Q: A methionine on a loop of the target, a PIN domain-containing protein, meets all three CDRs of a designed nanobody.

The target is: MPYYYFDSTALVKRYSMERGTRVVNKLMVKRGKVAILPMWSVTDFYSALSVRAQQGEITRDDCYSVLYKFEMEASQGLFQFISPTMETYLAAKELILDYPALRSAQLQHLALALELKPLRLTVVSADKQLLAACRPAGLHIINPEDD

The starting nanobody is: EVQLVESGGGLVQAGDSLRLSCTASGRISSNALMAWFRQAPGKEREFVSVIKLSDGITDYADSVRGRFSISADSAKNTVYLQMNSLKPEDTAVYYCAVNNFPPGYFDEDDDTFDHWGQGTQVTVSS

Modelled complex:
């Protein structure tokens, strides 16, 4: 059973069409696959929608409609949510020296994905810096924006 | 209430080009998606192409990628489908559709398009 880990750069593509939406949909919602979201991706997703509404790219009502769709799919079990622990945070700290180009949130993704490495998961993200760190760390990767 | 009017269908020969248009009337979200679907006799309706009106981002079914091009005139709420290098297997009724809710959400396998045109026949003879 394939396991896919999504950060917010990938998650947003399902709920607001952009480059890579069809790739994310195939990996996230097709039967026989497990879509994993770190819990903080939920708040990052909400924040990204709020910024778009503030900038006038979507209306406030549009934002609520999108959030409702996400929450309904989450309640229907589309996603397997994982919560980081203190150990996840401490692992991210230990990775700082090995991955000096990564910011704190990227390091937390890397640390959490490495905890899940025995599942042979694929990290799905449009964040090129994160993927550049994931690949040599032995994680499978997909950038949904790649042709 | 949103109404969609397609035009531009017809009978053409293989290798020809044809341009479809679809104009939406009524209230359309600035983040709405407009799409083309098609249905050949005896087959299920299938996705052809989609465009997001706000930023012009597009996508295509694999069977038409490189041959068909979708574009929009957002000021007129109109989308176009330029169909080049037409093949007999492109013969179908082509439907325009719009998704206002949730705006910007696209999944070709989820029934998300809530308004549909009456369709325009495209027939490609060999």
């Amino acid at each position: 059973m394939p396991y896919y880990y999504f950060d917010s750069t990938a998650l947003v593509k399902r709920y607001s069409m952009e480059r890579g939406t069809r790739v994310v949909n195939k990996l996230m919602v097709k039967r026989g696959k497990v879509a994993i979201l770190p819990m903080w991706s939920v708040t990052d997703f909400y924040s990204a929608l709020s910024v778009r509404a503030q900038q006038g790219e979507i209306t406030r009502d549009d934002c609520y409609s999108v959030l409702y769709k996400f929450e309904m799919e989450a309640s229907q079990g589309l996603f397997q949510f994982i919560s980081p622990t203190m150990e996840t945070y401490l692992a991210a700290k230990e990775l700082i020296l090995d991955y000096p180009a990564l910011r704190s949130a990227q390091l937390q993704h890397l640390a959490l994905a490495l905890e899940l490495k025995p599942l042979r998961l694929t990290v799905v993200s449009a964040d090129k810096q994160l993927l550049a760190a994931c690949r040599p760390a032995g994680l499978h990767i997909i950038n949904p924006e790649d042709d | 209430e949103v109404q969609l009017v397609e035009s531009g269908g017809g009978l053409v020969q293989a290798g020809d080009s044809l341009r479809l248009s679809c104009t939406a009337s009524g209230r359309i979200s600035s983040n709405a998606l407009m799409a083309w679907f098609r249905q050949a006799p005896g087959k299920e309706r299938e996705f052809v192409s989609v465009i997001k009106l706000s930023d012009g981002i597009t996508d295509y079914a694999d069977s038409v990628r490189g041959r068909f091009s979708i574009s929009a005139d957002s000021a007129k709420n109109t989308v176009y489908l330029q169909m080049n290098s037409l093949k007999p297997e492109d013969t179908a009724v082509y439907y325009c559709a719009v998704n206002n809710f949730p705006p910007g959400y696209f999944d070709e396998d989820d029934d998300t398009f809530d308004h549909w045109g009456q369709g325009t026949q495209v027939t490609v003879s060999s």

What surrounds that methionine?

A: Numbering each chain sequentially, it is target M17, and it shares the site with the target's helical Y15 and positively charged R14, R22 and K69. All structures and binding outcomes here are computational estimates, not measurements.

Q: In the nanobody, L33 in CDR1 touches target M17, while Y105 in CDR3 lies against target R14, Y15 and K69 and hydrogen-bonds to that arginine. What does L33G+Y105T do?

A: It is predicted to impair binding severely. No reliable bound arrangement emerges. Both side chains shrink, probably costing packing, but their effects cannot be separated.

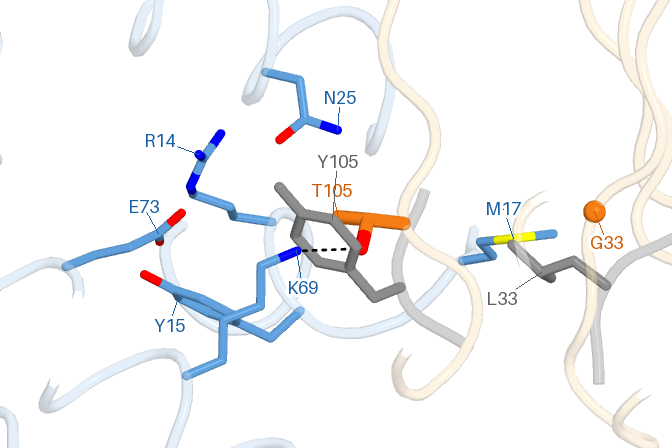
L33G+Y105T is shown with old side chains gray, new ones orange, and target residues, including R14, Y15 and M17, blue. Each close-up shows one of several predicted models, with close polar atoms joined by dashes; the description keeps to bonds found in a majority of the models.

Q: G104 makes a backbone-to-backbone hydrogen bond with target M17. What about G104Y+Y105R, which also replaces the ring against target Y15?

A: This mutant is expected to be a much weaker binder. Its placement is uncertain. Tyrosine may not fit where glycine does, and arginine may repel target R14 and K69.

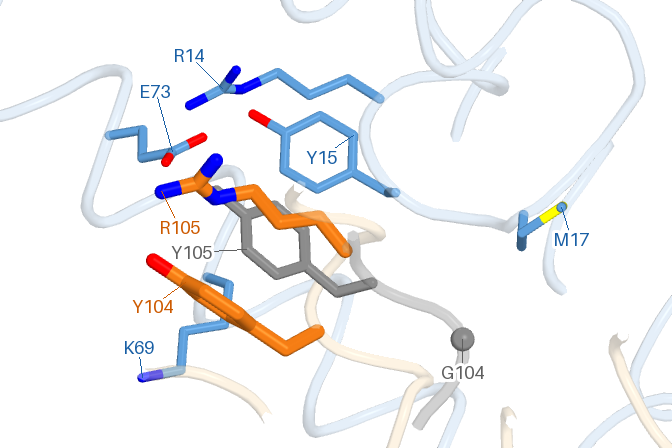
G104Y+Y105R appears with target R14, Y15, M17 and K69.

Q: L33R+D107P changes the leucine on target M17 and an aspartate that salt-bridges target R14 and touches target N25. How does it fare?

A: Predicted binding is far weaker, with no dependable contacts to inspect. Putting charge beside methionine and losing the salt bridge are both plausible costs.

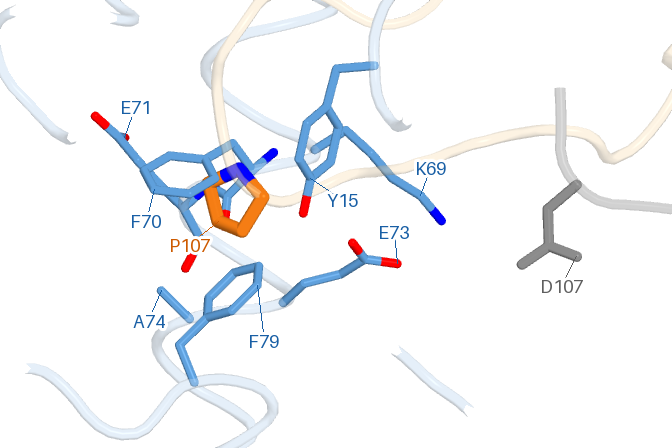
D107P, overlaid on the earlier pose, appears with target Y15, K69 and E73.

Q: F106 rests on target M17 and R22, its backbone hydrogen-bonded to target N25. What if it changes along with the tyrosine on target Y15, in Y105E+F106N?

A: The pair is predicted to impair binding greatly. The complex is left unresolved, perhaps because smaller polar groups cannot replace two broad aromatic surfaces.

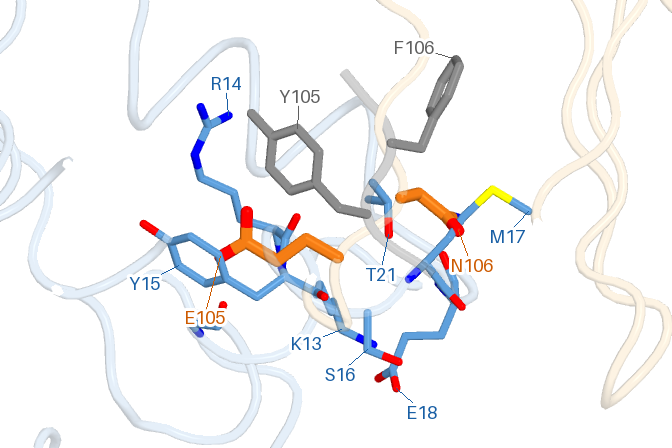
Y105E+F106N, overlaid on the earlier pose, appears with target R14, Y15 and M17.

Q: P103 sits against target D62. What does P103K do alone?

A: It is expected to make a much weaker binder. Lysine could in principle pair with aspartate, but no credible pose supports that. Proline's restraint on CDR3 may matter more than complementary charge.

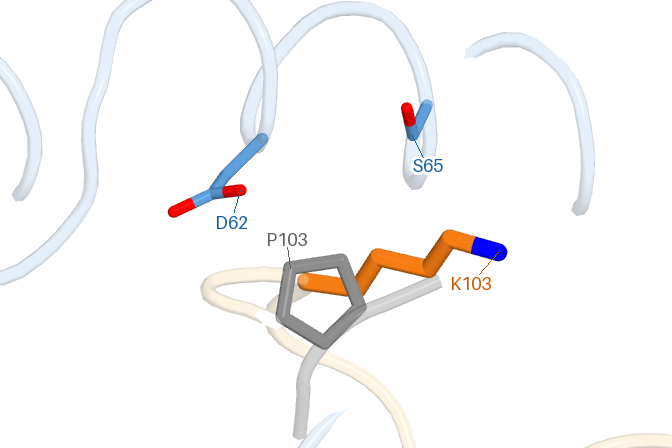
P103K appears with target D62 and S65.

Q: I51 in CDR2 only grazes target M17, and Y105 hydrogen-bonds to target R14. What about I51E+Y105F?

A: This is predicted to improve binding and becomes the running best. F105 loses the hydrogen bond but still lies against target R14, Y15 and K69, suggesting the hydroxyl is dispensable. E51 remains marginal to the interface. These contacts do not explain the gain or show which mutation supplies it.

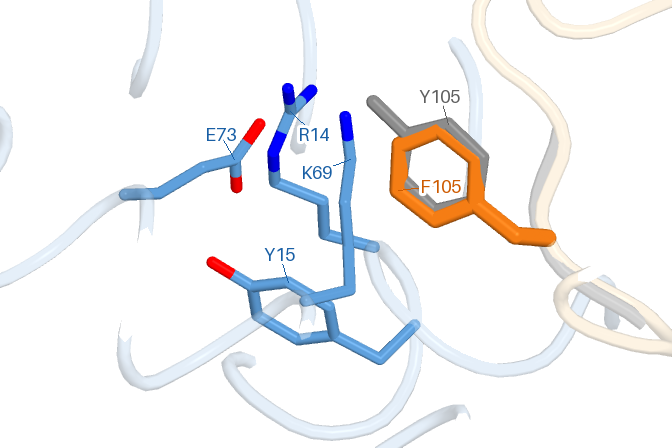
Y105F appears with target R14, Y15, K69 and E73.

Q: With E51 and F105 carried forward, what about D59N+G104N? D59 touches target R22, and G104 bonds to the backbone of target M17.

A: The mutant is expected to be a far weaker binder, and it cannot be placed reliably. Neutralizing D59 may reduce attraction to the arginine, while position 104 may need glycine's small size.

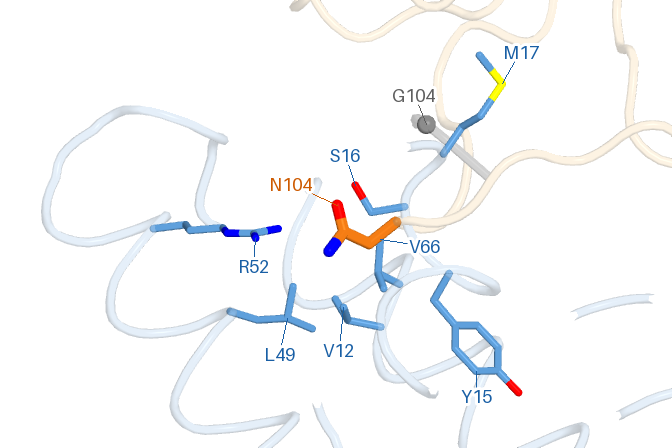
G104N, overlaid on the earlier pose, appears with target Y15, S16 and M17.

Q: F105Y+F106Y adds hydroxyls to the rings on target Y15 and M17, respectively. What follows?

A: A large loss of binding is predicted, without a trustworthy pose. Since the starting design accommodates Y105, suspicion leans toward F106Y, though it is not isolated.

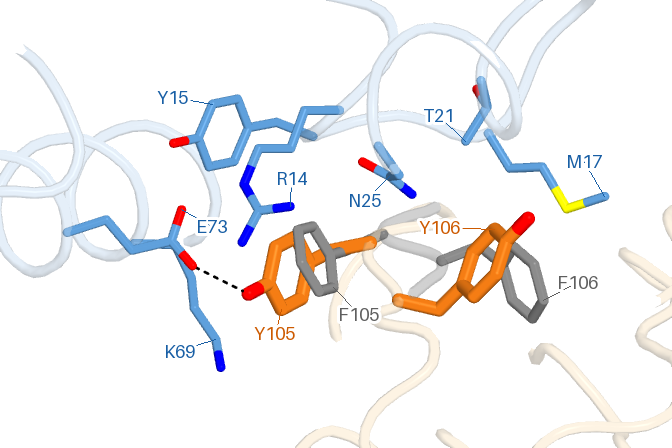
F105Y+F106Y appears with target R14, Y15, M17 and T21.

Q: P102 nestles against target S65, V66 and K69, and F106 against target M17 and R22. How does P102D+F106D compare?

A: It is predicted to impair binding sharply, and its contacts are uncertain. Negative charge near a positive site apparently cannot make up for the lost packing or loop shape.

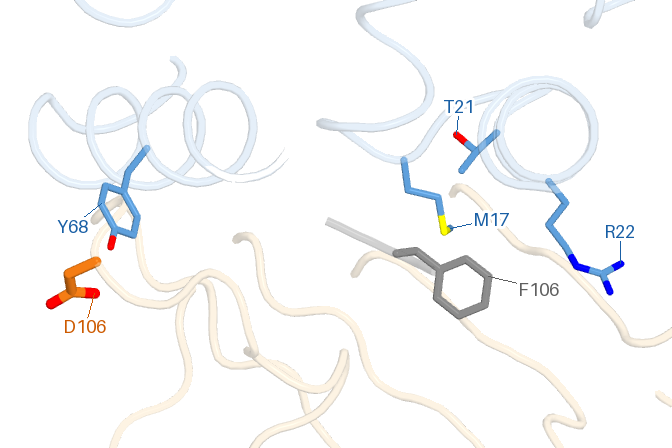
F106D, overlaid on the earlier pose, appears with target M17, T21 and R22.

Q: E108 forms a salt bridge with target R22, and F105 covers target R14, Y15 and K69. What about F105Q+E108Y?

A: A much weaker binder is expected, with no convincing bound structure. The mutant gives up both a ring at 105 and a charge pair, and either could be responsible.

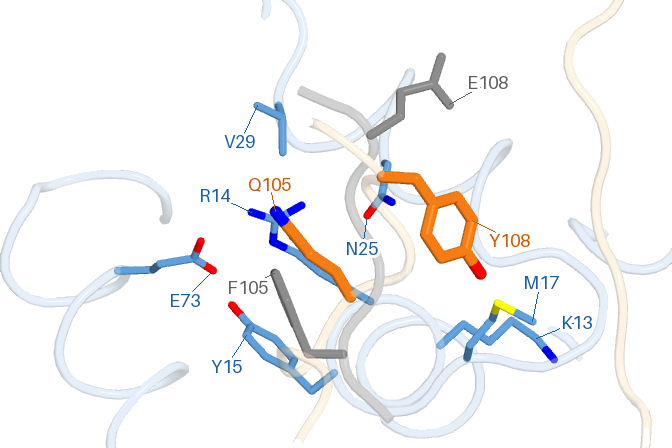
F105Q+E108Y, overlaid on the earlier pose, appears with target R14, Y15 and N25.

Q: D107F changes only the aspartate contacting target R14 and N25. What happens?

A: That mutation is predicted to impair binding heavily. No dependable new contacts emerge, but phenylalanine cannot form a salt bridge, which suggests the pairing with target R14 matters.

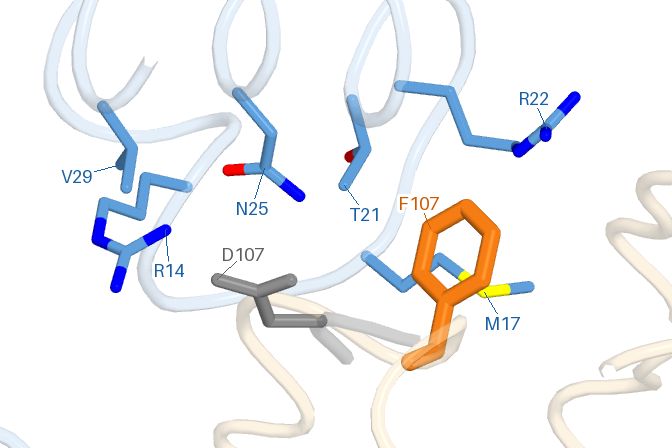
D107F, overlaid on the earlier pose, appears with target R14, N25 and V29.

Q: L33P changes only the leucine contacting target M17. What happens there?

A: The mutant is expected to be a stronger binder and becomes the running best. P33 keeps the methionine contact, though binder I57 loses its own. Target R22 gains a salt bridge with binder D59 and loses one with binder D62. Proline may stiffen CDR1 and subtly reseat the nanobody.

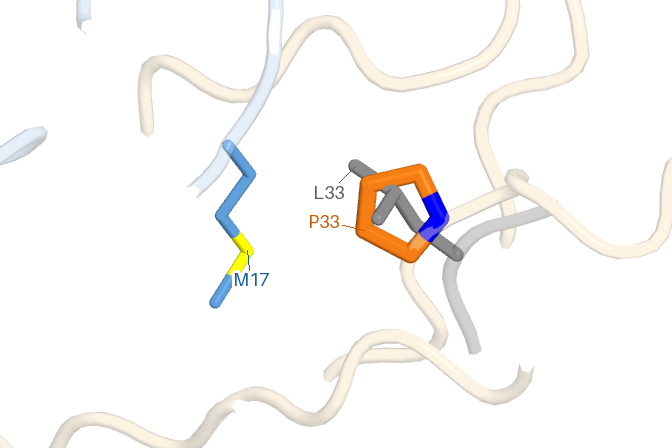
L33P appears with target M17.

Q: With P33 carried forward, D110 salt-bridges target R14 and K69, close to the like-charged target E73. F106 still touches target M17 and R22. What does F106Y+D110P do?

A: It is predicted to impair binding greatly. P110 makes no persistent target contact. Y106 keeps target M17 and N25 but trades target R22 for T21. That arginine also loses binder F47, D59 and Y60, while regaining binder D62. Both the missing acid and this rearrangement could contribute.

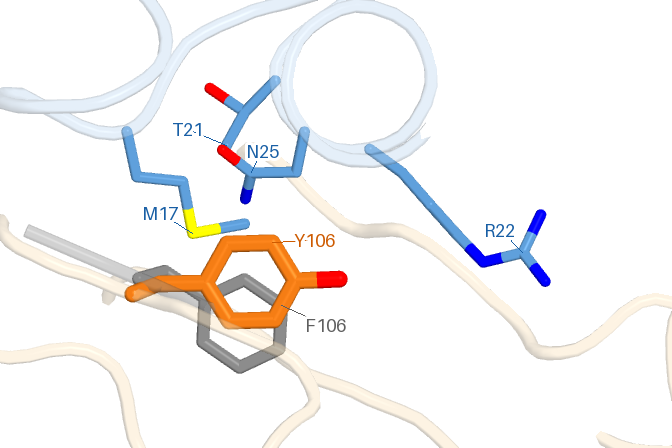
F106Y appears with target M17, T21, R22 and N25.

Q: T58 just brushes target M17, while P103 touches target D62. How does T58E+P103L fare?

A: It is expected to be a far weaker binder. E58 has no lasting contact, while L103 reaches target S16, E57, I58 and V66 and makes a backbone hydrogen bond with target M17. However, P33 leaves that methionine, and P102 shifts from target S65 and V66 to target D62. CDR3 seems to be displaced, so the new contacts may come at the expense of a better fit.

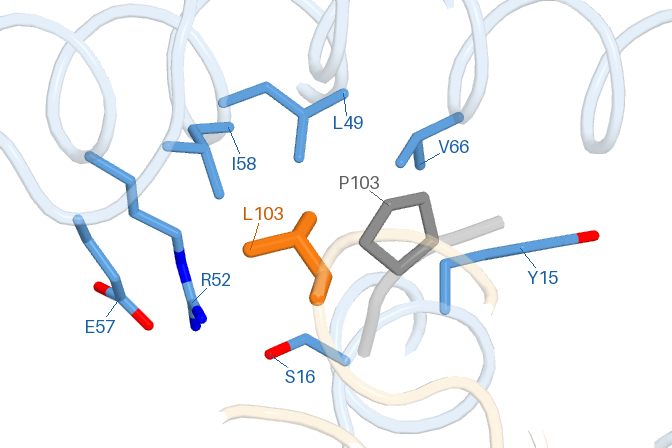
P103L appears with target S16, E57, I58 and V66.

Q: F105 lies against target R14, Y15 and K69. What does F105Y do alone?

A: Predicted binding is essentially unchanged, so the running best keeps F105. Tyrosine retains the packing and restores the hydrogen bond to target R14, apparently without net benefit. This hints that I51E contributes to the earlier gain and F106Y to the loss in F105Y+F106Y, although position 33 now differs.

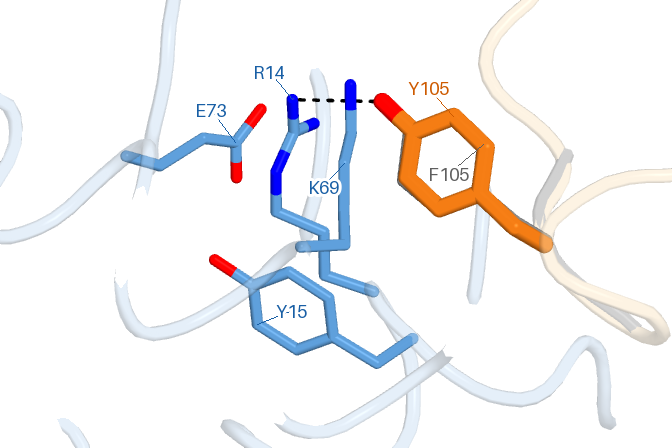
F105Y appears with target R14, Y15, K69 and E73.

Q: D59 and D107 form salt bridges with target R22 and R14, respectively. What about D59E+D107R?

A: The pair is predicted to impair binding severely, leaving no reliable complex. Repulsion between R107 and target R14 is a likely cause, consistent with D107F also removing the acid, though the longer E59 may contribute.

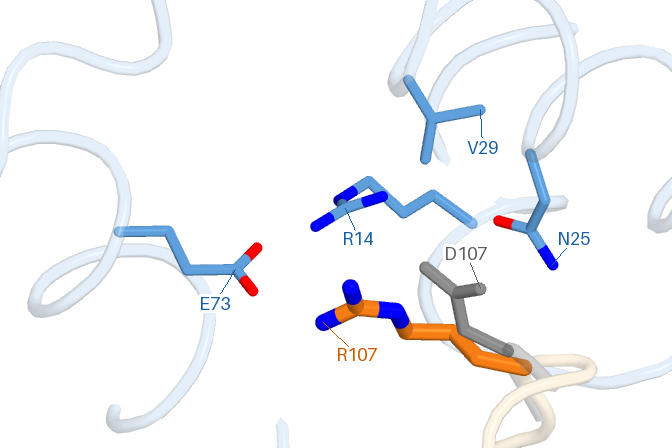
D107R appears with target R14, N25, V29 and E73.

Q: Which design is best overall?

A: The one carrying L33P+I51E+Y105F, which is expected to be a much stronger binder than the start and has a confidently predicted interface.

Its sequence is: EVQLVESGGGLVQAGDSLRLSCTASGRISSNAPMAWFRQAPGKEREFVSVEKLSDGITDYADSVRGRFSISADSAKNTVYLQMNSLKPEDTAVYYCAVNNFPPGFFDEDDDTFDHWGQGTQVTVSS

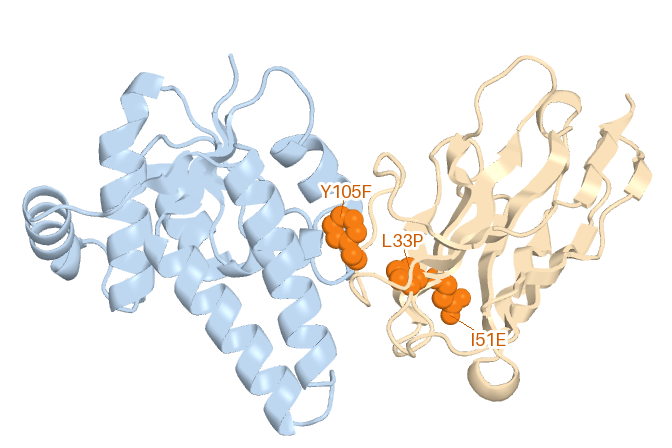
The whole final complex shows the target pale blue and the binder pale orange, with side chains that differ from the start as orange spheres.

Q: What does this target want from a binder?

A: The predictions favor nonpolar packing around target M17, supplied by binder P33, V50 and F106, with K52 and G104 hydrogen-bonding to its backbone. They favor an aromatic ring at binder position 105, either phenylalanine or tyrosine, against target R14, Y15 and K69. Binder acids meet the target's positive charges: D59 and E108 pair with R22, D107 with R14, and D110 with R14 and K69. Binder E51 is retained, though its role is unexplained.

The clearest changes to avoid are P103K and D107F, each predicted to be very damaging alone. Paired mutations also argue, less directly, for keeping P102, G104, F106 and the salt-bridging acids. Overall, the predictions favor preserving CDR3's shape, rings and negative charge, with proline at 33 beside the target's methionine.